# A helical minibinder against a Dyadobacter transcriptional regulator

The binder covered a largely helical surface of a Dyadobacter transcriptional regulator, where a hydrophobic patch is bordered by loops bearing charged side chains. Every structure and binding outcome described here was computed, not measured.

The target sequence, possibly a single domain of the protein: MERSITKIFNRILIDRRVRIWHVGTYLALVLLWDKNRQSSPFQVTRRMIMQMSRAKSPSTYHKHLKELEIFGYIKYLPSYHPKQGSKVWLVESKAN

The 63-residue starting binder: QEETEEAEARARRLRRQNRRFLRRLFRVFQRALDSEGDEDSEERFFRTIRRIAKRFQAALEAQ

Predicted complex (target, then binder):
């Protein structure tokens, strides 16, 4: 009925690979996505996501982003540009 | 034309509902981190988040 916001959370919340830190990082990403009118891709900065998810280090942040990508919840393209953030896509559903 | 305006109004309501839902989940996450983070804390977090998500879906379906 709605635009799949509940479906975005249905998979991740029952995935046994997913820890509280993945959910925190994912929540931060979804909040920014929603704030950007649900457009994909959207840009994020490491500092903003680390603050919202309370990641303790940049390496932990990158680990959690990578795991979310491996698990099939996001696609992530790091920024080469020093003043721009990375691009993120939310993956709503997996292929059949 | 009128259907387009109605659809836009519905979308705006859903965006507001989605924001409230997301902020609620975020508060639960923050509170779970503020606890000492034992193994039961993470399990309670997932139980709470799943319940909130299920209730949100039910509320949307009732509209």
């Amino acid at each position: 009925m709605e635009r799949s916001i509940t479906k975005i959370f249905n998979r991740i919340l029952i995935d046994r690979r997913v820890r509280i830190w993945h959910v925190g990082t994912y929540l931060a990403l979804v909040l920014l996505w929603d704030k950007n009118r649900q457009s994909s891709p959207f840009q994020v900065t490491r500092r903003m996501i680390m603050q919202m998810s309370r990641a303790k280090s940049p390496s932990t942040y990158h680990k959690h982003l990578k795991e979310l990508e491996i698990f099939g919840y996001i696609k992530y393209l790091p920024s080469y540009h020093p003043k721009q953030g990375s691009k993120v896509w939310l993956v709503e559903s997996k292929a059949n | 034309q009128e259907e387009t305006e109605e659809a836009e109004a519905r979308a705006r309501r859903l965006r507001r509902q989605n924001r409230r839902f997301l902020r609620r989940l975020f508060r639960v996450f923050q509170r779970a981190l503020d606890s000492e983070g034992d193994e039961d804390s993470e399990e309670r977090f997932f139980r709470t988040i799943r319940r909130i998500a299920k209730r949100f879906q039910a509320a949307l379906e009732a509209q």

Two binder helices formed the interface. Each trial made two substitutions in the current lead, initially this starting design, so individual effects could only be inferred.

## The polar rim and the central patch

Trial 1 combined Q30D in helix 1 with Q57G in helix 2. Q30 had hydrogen-bonded to the target's R54 and M52 backbone, while Q57 lay against target T6. The pair was predicted to be neutral. D30 formed a salt bridge with R54, a gain possibly offset by glycine's near loss of T6 and its low helix propensity.

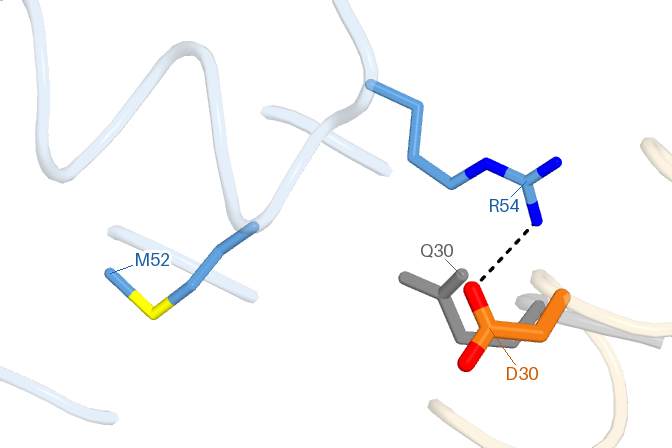
Q30D beside target M52 and R54, with the old side chain gray, the new one orange and target residues blue. In every panel, a dashed line is a polar contact in that particular model; the text follows the consensus of the predictions, so the two can differ.

Trial 2 introduced F26Y and F46N. F26 had touched target L27, L31 and M52, and F46 had covered target V18, R19, I20 and V23. The variant was a poorer predicted binder. Y26 kept its neighbors and added a hydrogen bond to the M52 backbone, but N46 only grazed target L13, making lost hydrophobic cover the likelier cause.

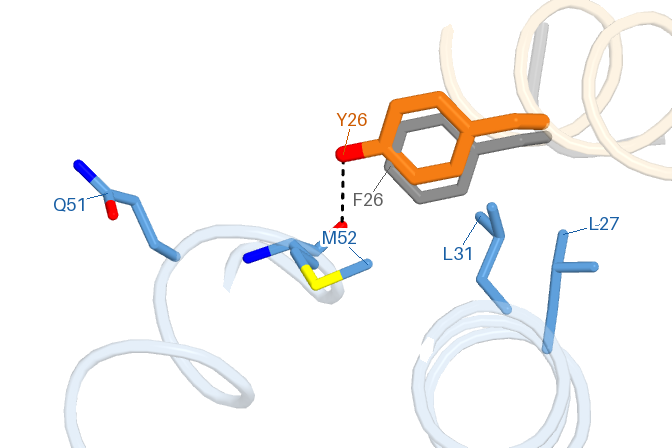
F26Y among target L27, L31, Q51 and M52.

In trial 3, F29I replaced a ring lying against target I20, G24 and S53, and Q57E altered the contact with target T6. This design came out behind in the prediction. I29 met target V23, G24 and L27, while E57 reached target K7. A flat ring may fill the space over G24, which lacks a side chain, better than branched isoleucine.

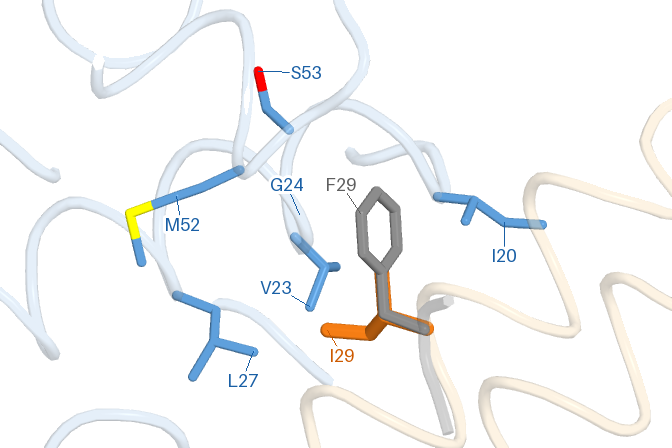
F29I with target I20, V23, G24, L27 and S53.

Trial 4 paired F46K, at the ring covering the target's V18 to I20 stretch and V23, with R50V, whose arginine had touched target L13 and hydrogen-bonded to its backbone. Together they were predicted to diminish binding. K46 bonded to the V18 backbone and V50 still touched L13, apparently too little to replace the aromatic packing and the arginine's hydrogen bond.

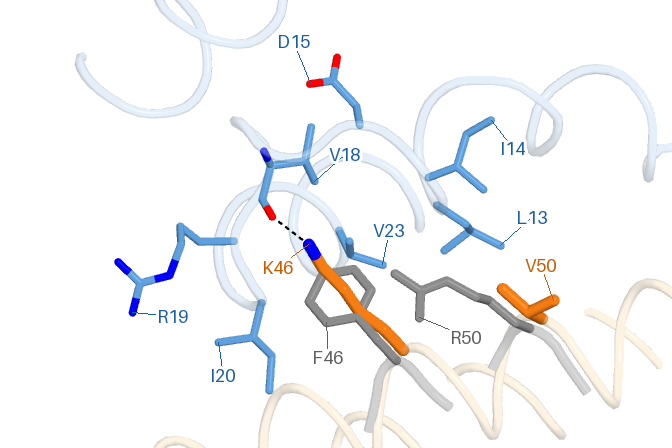
F46K and R50V near target L13, V18, R19, I20 and V23.

## The surface around target F9

Trial 5 made F21Y and L25K in helix 1. Both original residues had rested on target F9, and L25 also met target L27. The pair was predicted to be strongly deleterious. No reliable binding pose emerged, so new contacts could not be assigned. Burying a lysine charge among hydrophobic residues was a plausible cause, though the tyrosine may have contributed.

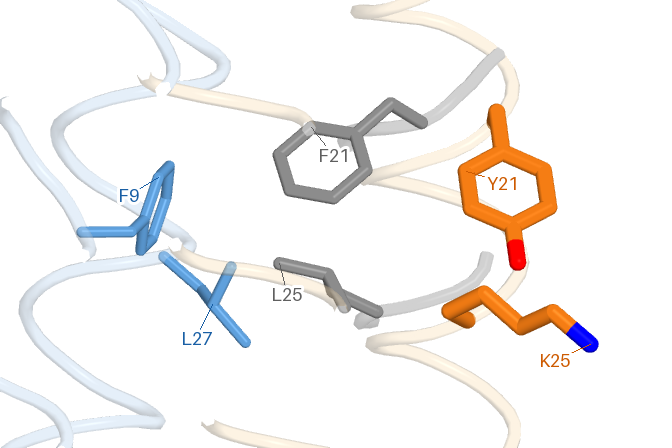
L25K and F21Y laid onto the earlier design's pose, beside target F9 and L27.

Trial 6 tested R19H and F21I, where R19 had only brushed target D34 and F21 had contacted target F9. Predicted binding was essentially unchanged. H19 stayed peripheral, near target D34 and K35, and I21 leaned on target I5, suggesting that another hydrophobic side chain could stand in for this ring.

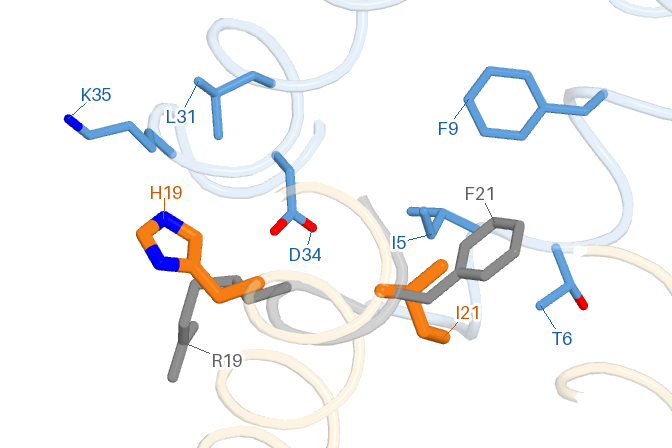
F21I and R19H with target I5, T6, F9, D34 and K35.

## Target R19, I20 and the outer edges

Trial 7 changed adjacent helix 2 residues with F45Y and F46V. Both rings had touched target I20 and V23, with F46 extending to V18 and R19. The result was a much poorer predicted binder. Y45 retained only I20, and V46 made no consistent contact. Valine probably lacked the reach, and a hydroxyl may have suited this nonpolar patch poorly.

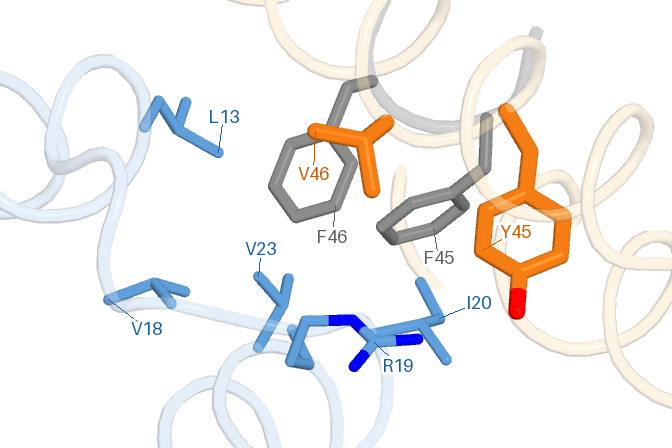
F46V and F45Y facing target V18, R19, I20 and V23.

Trial 8 combined R23M with E42S. R23 had no stable target partner, whereas E42 had a salt bridge to target R19 and a hydrogen bond to the I20 backbone. The variant came out level in the prediction. S42 lost those contacts while M23 reached target L31, so either the effects cancelled or the glutamate contributed little.

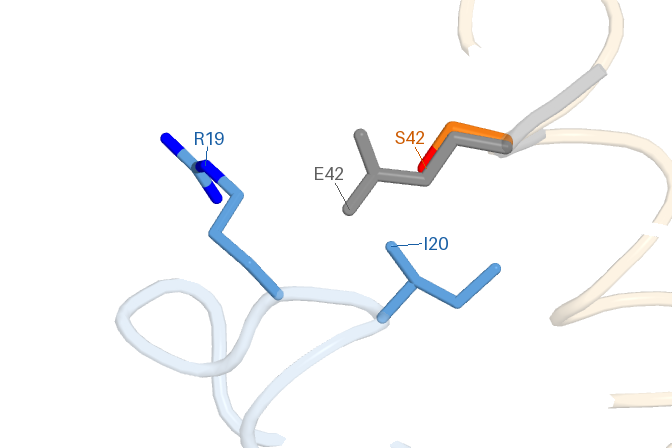
E42S next to target R19 and I20.

In trial 9, R15Y removed a positive charge close to target R37, and N18Q lengthened a side chain touching target I5. These substitutions were predicted to be neutral. Y15 met target Q38 and Q18 stayed on I5, suggesting that charge repulsion at this edge had cost little.

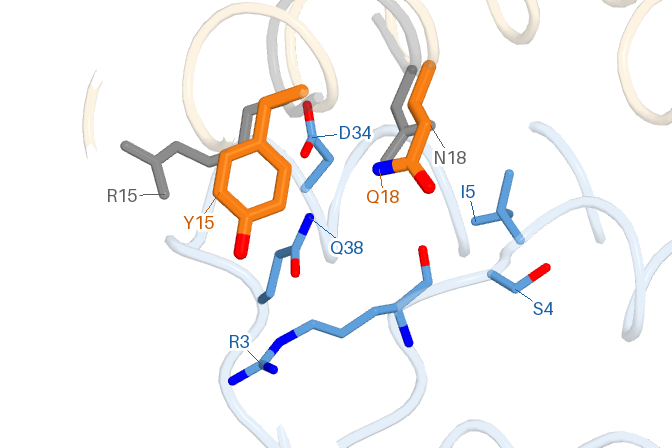
N18Q and R15Y with target R3, S4, I5, D34 and Q38.

## The hydrophobic floor beneath both helices

Trial 10 introduced I49Y and Q57M, at positions that had contacted target L13 and T6, respectively. The prediction put this design behind the current lead. Y49 spread across target F9, L13 and V23, and M57 kept T6. The contacts did not explain the decline, although tyrosine may have been too bulky or polar there.

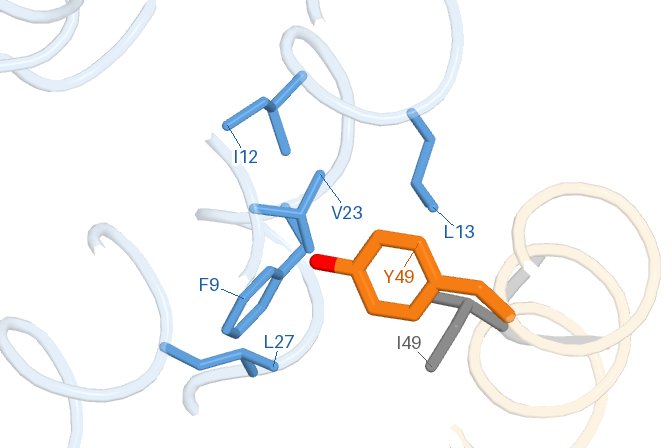
I49Y among target F9, I12, L13, V23 and L27.

Trial 11 paired L33I with F45L. L33 had lain against target W21 and R54, and F45 against target I20 and V23. The pair was predicted to be deleterious. I33 exchanged W21 for I20, and L45 lost V23. Hydrophobicity was preserved, so side-chain shape and reach probably mattered.

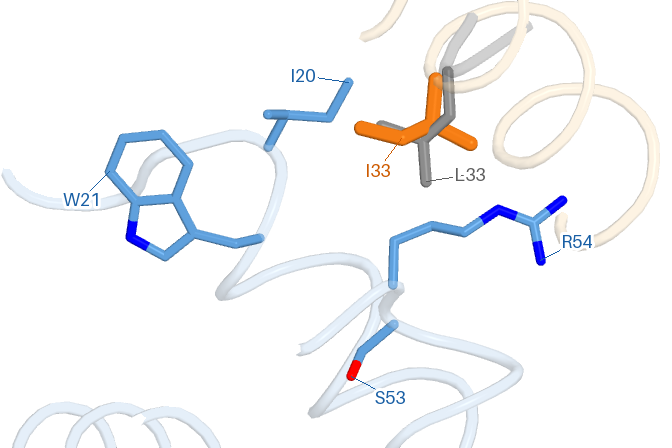
L33I beside target I20, W21, S53 and R54.

Trial 12 made L22F and F45M. L22 had nestled among target I5, F9, V30, L31 and D34, while F45 spanned target I20 and V23. The substitutions were predicted to diminish binding sharply. F22 gained target L27 but lost L31 and D34, and M45 held only I20. Binder N18 also lost target I5, and binder Q30 its bond to target R54, hinting that the larger ring displaced helix 1.

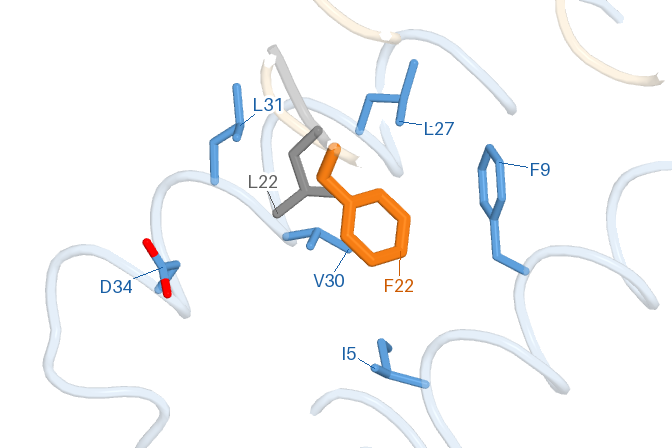
L22F with target I5, F9, L27, V30, L31 and D34.

Trial 13 replaced the same two hydrophobic contacts with L22I and F45Q. It came out far behind in the prediction. I22 gave up target F9 and D34 and picked up W33, while Q45 scarcely reached target I20. Every replacement of F45 had lost target V23 and accompanied a decline, which pointed to a role for that contact.

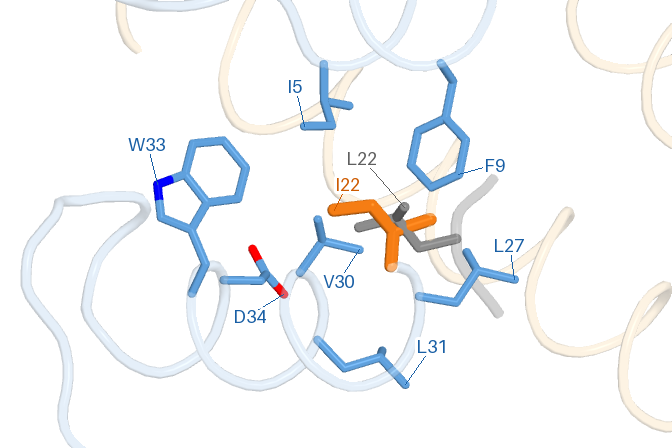
L22I with target I5, F9, V30, L31, W33 and D34.

## The flanking loops and the target's first helix

Trial 14 combined Q30D with I49V. Q30 had hydrogen-bonded to target R54 and the M52 backbone, and I49 had touched target L13. The variant was a better predicted binder and replaced the starting design as the current lead. D30 formed a salt bridge with R54, and V49 kept L13 with less bulk. Since Q30D had been neutral alongside Q57G, either the glycine had masked its benefit or the valine contributed here.

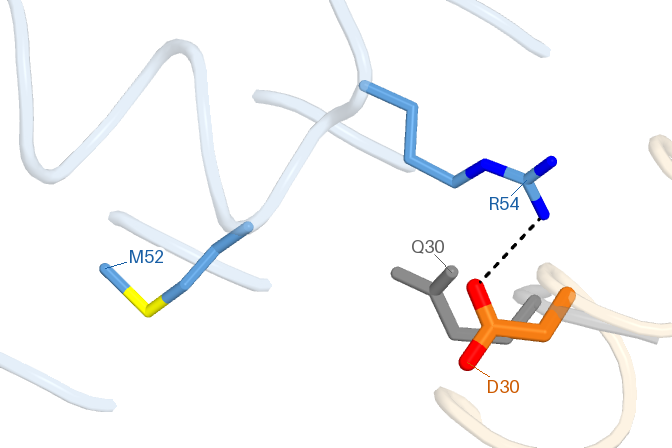
Q30D alongside target M52 and R54.

Trial 15 added R15K and G37V to that design. In it, R15 had formed a salt bridge with target E2, while G37, in the binder's loop, had no lasting target contact. The pair was predicted to boost binding and was carried forward. K15 preserved the salt bridge, V37 settled against target W21, and binder N18 gained a hydrogen bond to E2. Covering the tryptophan, improving the polar fit at E2, or both could have helped.

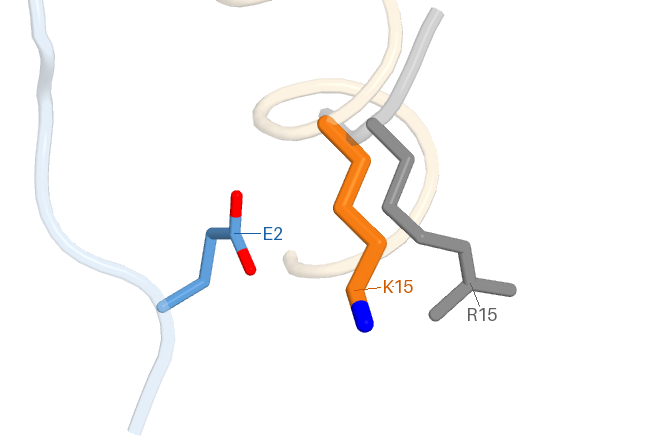
R15K beside target E2.

Trial 16 tested F26K and A53H. In the current lead, F26 had contacted target L27 and L31, and A53 had only skimmed target T6 and L13. The combination was predicted to be neutral and was not kept. K26 retained L27 and bonded to the target's M52 backbone. H53 contacted target T6, F9, N10 and L13, hydrogen-bonding to N10 and the T6 backbone. These gains may have been balanced by losses, including the contacts of binder K26 with L31 and V49 with L13, and binder K15's salt bridge.

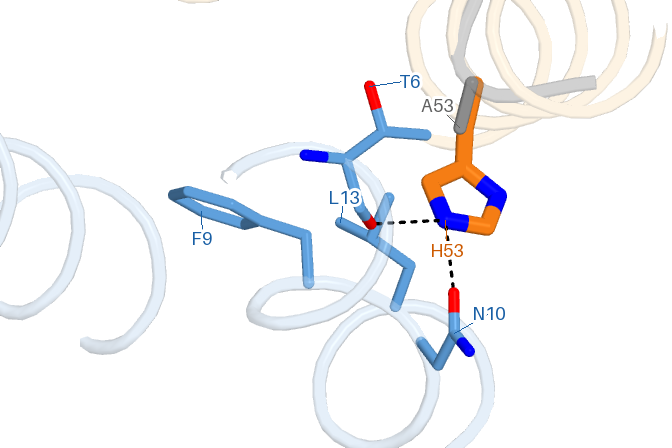
A53H among target T6, F9, N10 and L13.

## What the target surface asks of a binder

The best design came from trial 15 and carried R15K, Q30D, G37V and I49V. It was a far better predicted binder than the start, with a confidently modelled interface.

Its sequence: QEETEEAEARARRLKRQNRRFLRRLFRVFDRALDSEVDEDSEERFFRTVRRIAKRFQAALEAQ

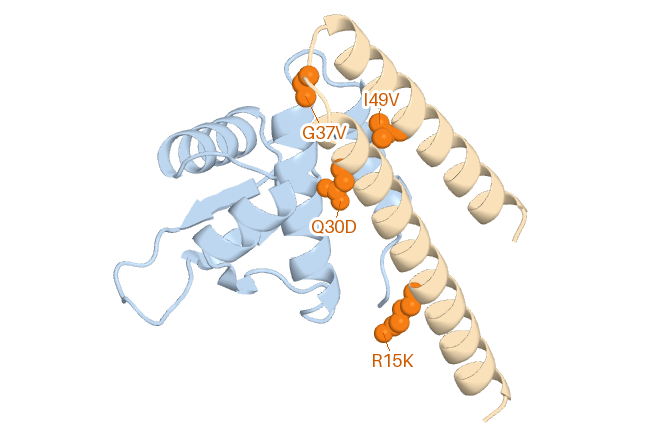
The final complex, with the target pale blue, the binder pale orange and side chains that differ from the start as orange spheres.

The predictions favored a closely fitted hydrophobic center. Binder L22 and L25 covered target I5, F9, L27 and L31, binder F29 lay over target G24, and binder F45 and F46 enclosed target I20 and V23. They also favored a compact aliphatic residue at binder position 49 against target L13, and nonpolar cover for target W21 from binder L33 and V37.

At the rim, the favored design offered complementary charges: binder D30 and D34 for target R54, and binder K15 for target E2. Binder positions 18, 19, 21, 23, 26, 42 and 53 each tolerated a change in at least one pairing. Within the limits of paired substitutions, the predictions argued against a charge at binder position 25, a ring at 22 or 49, beta-branching at 22, 29 or 33, and, most consistently, giving up the phenylalanine at 45 or 46.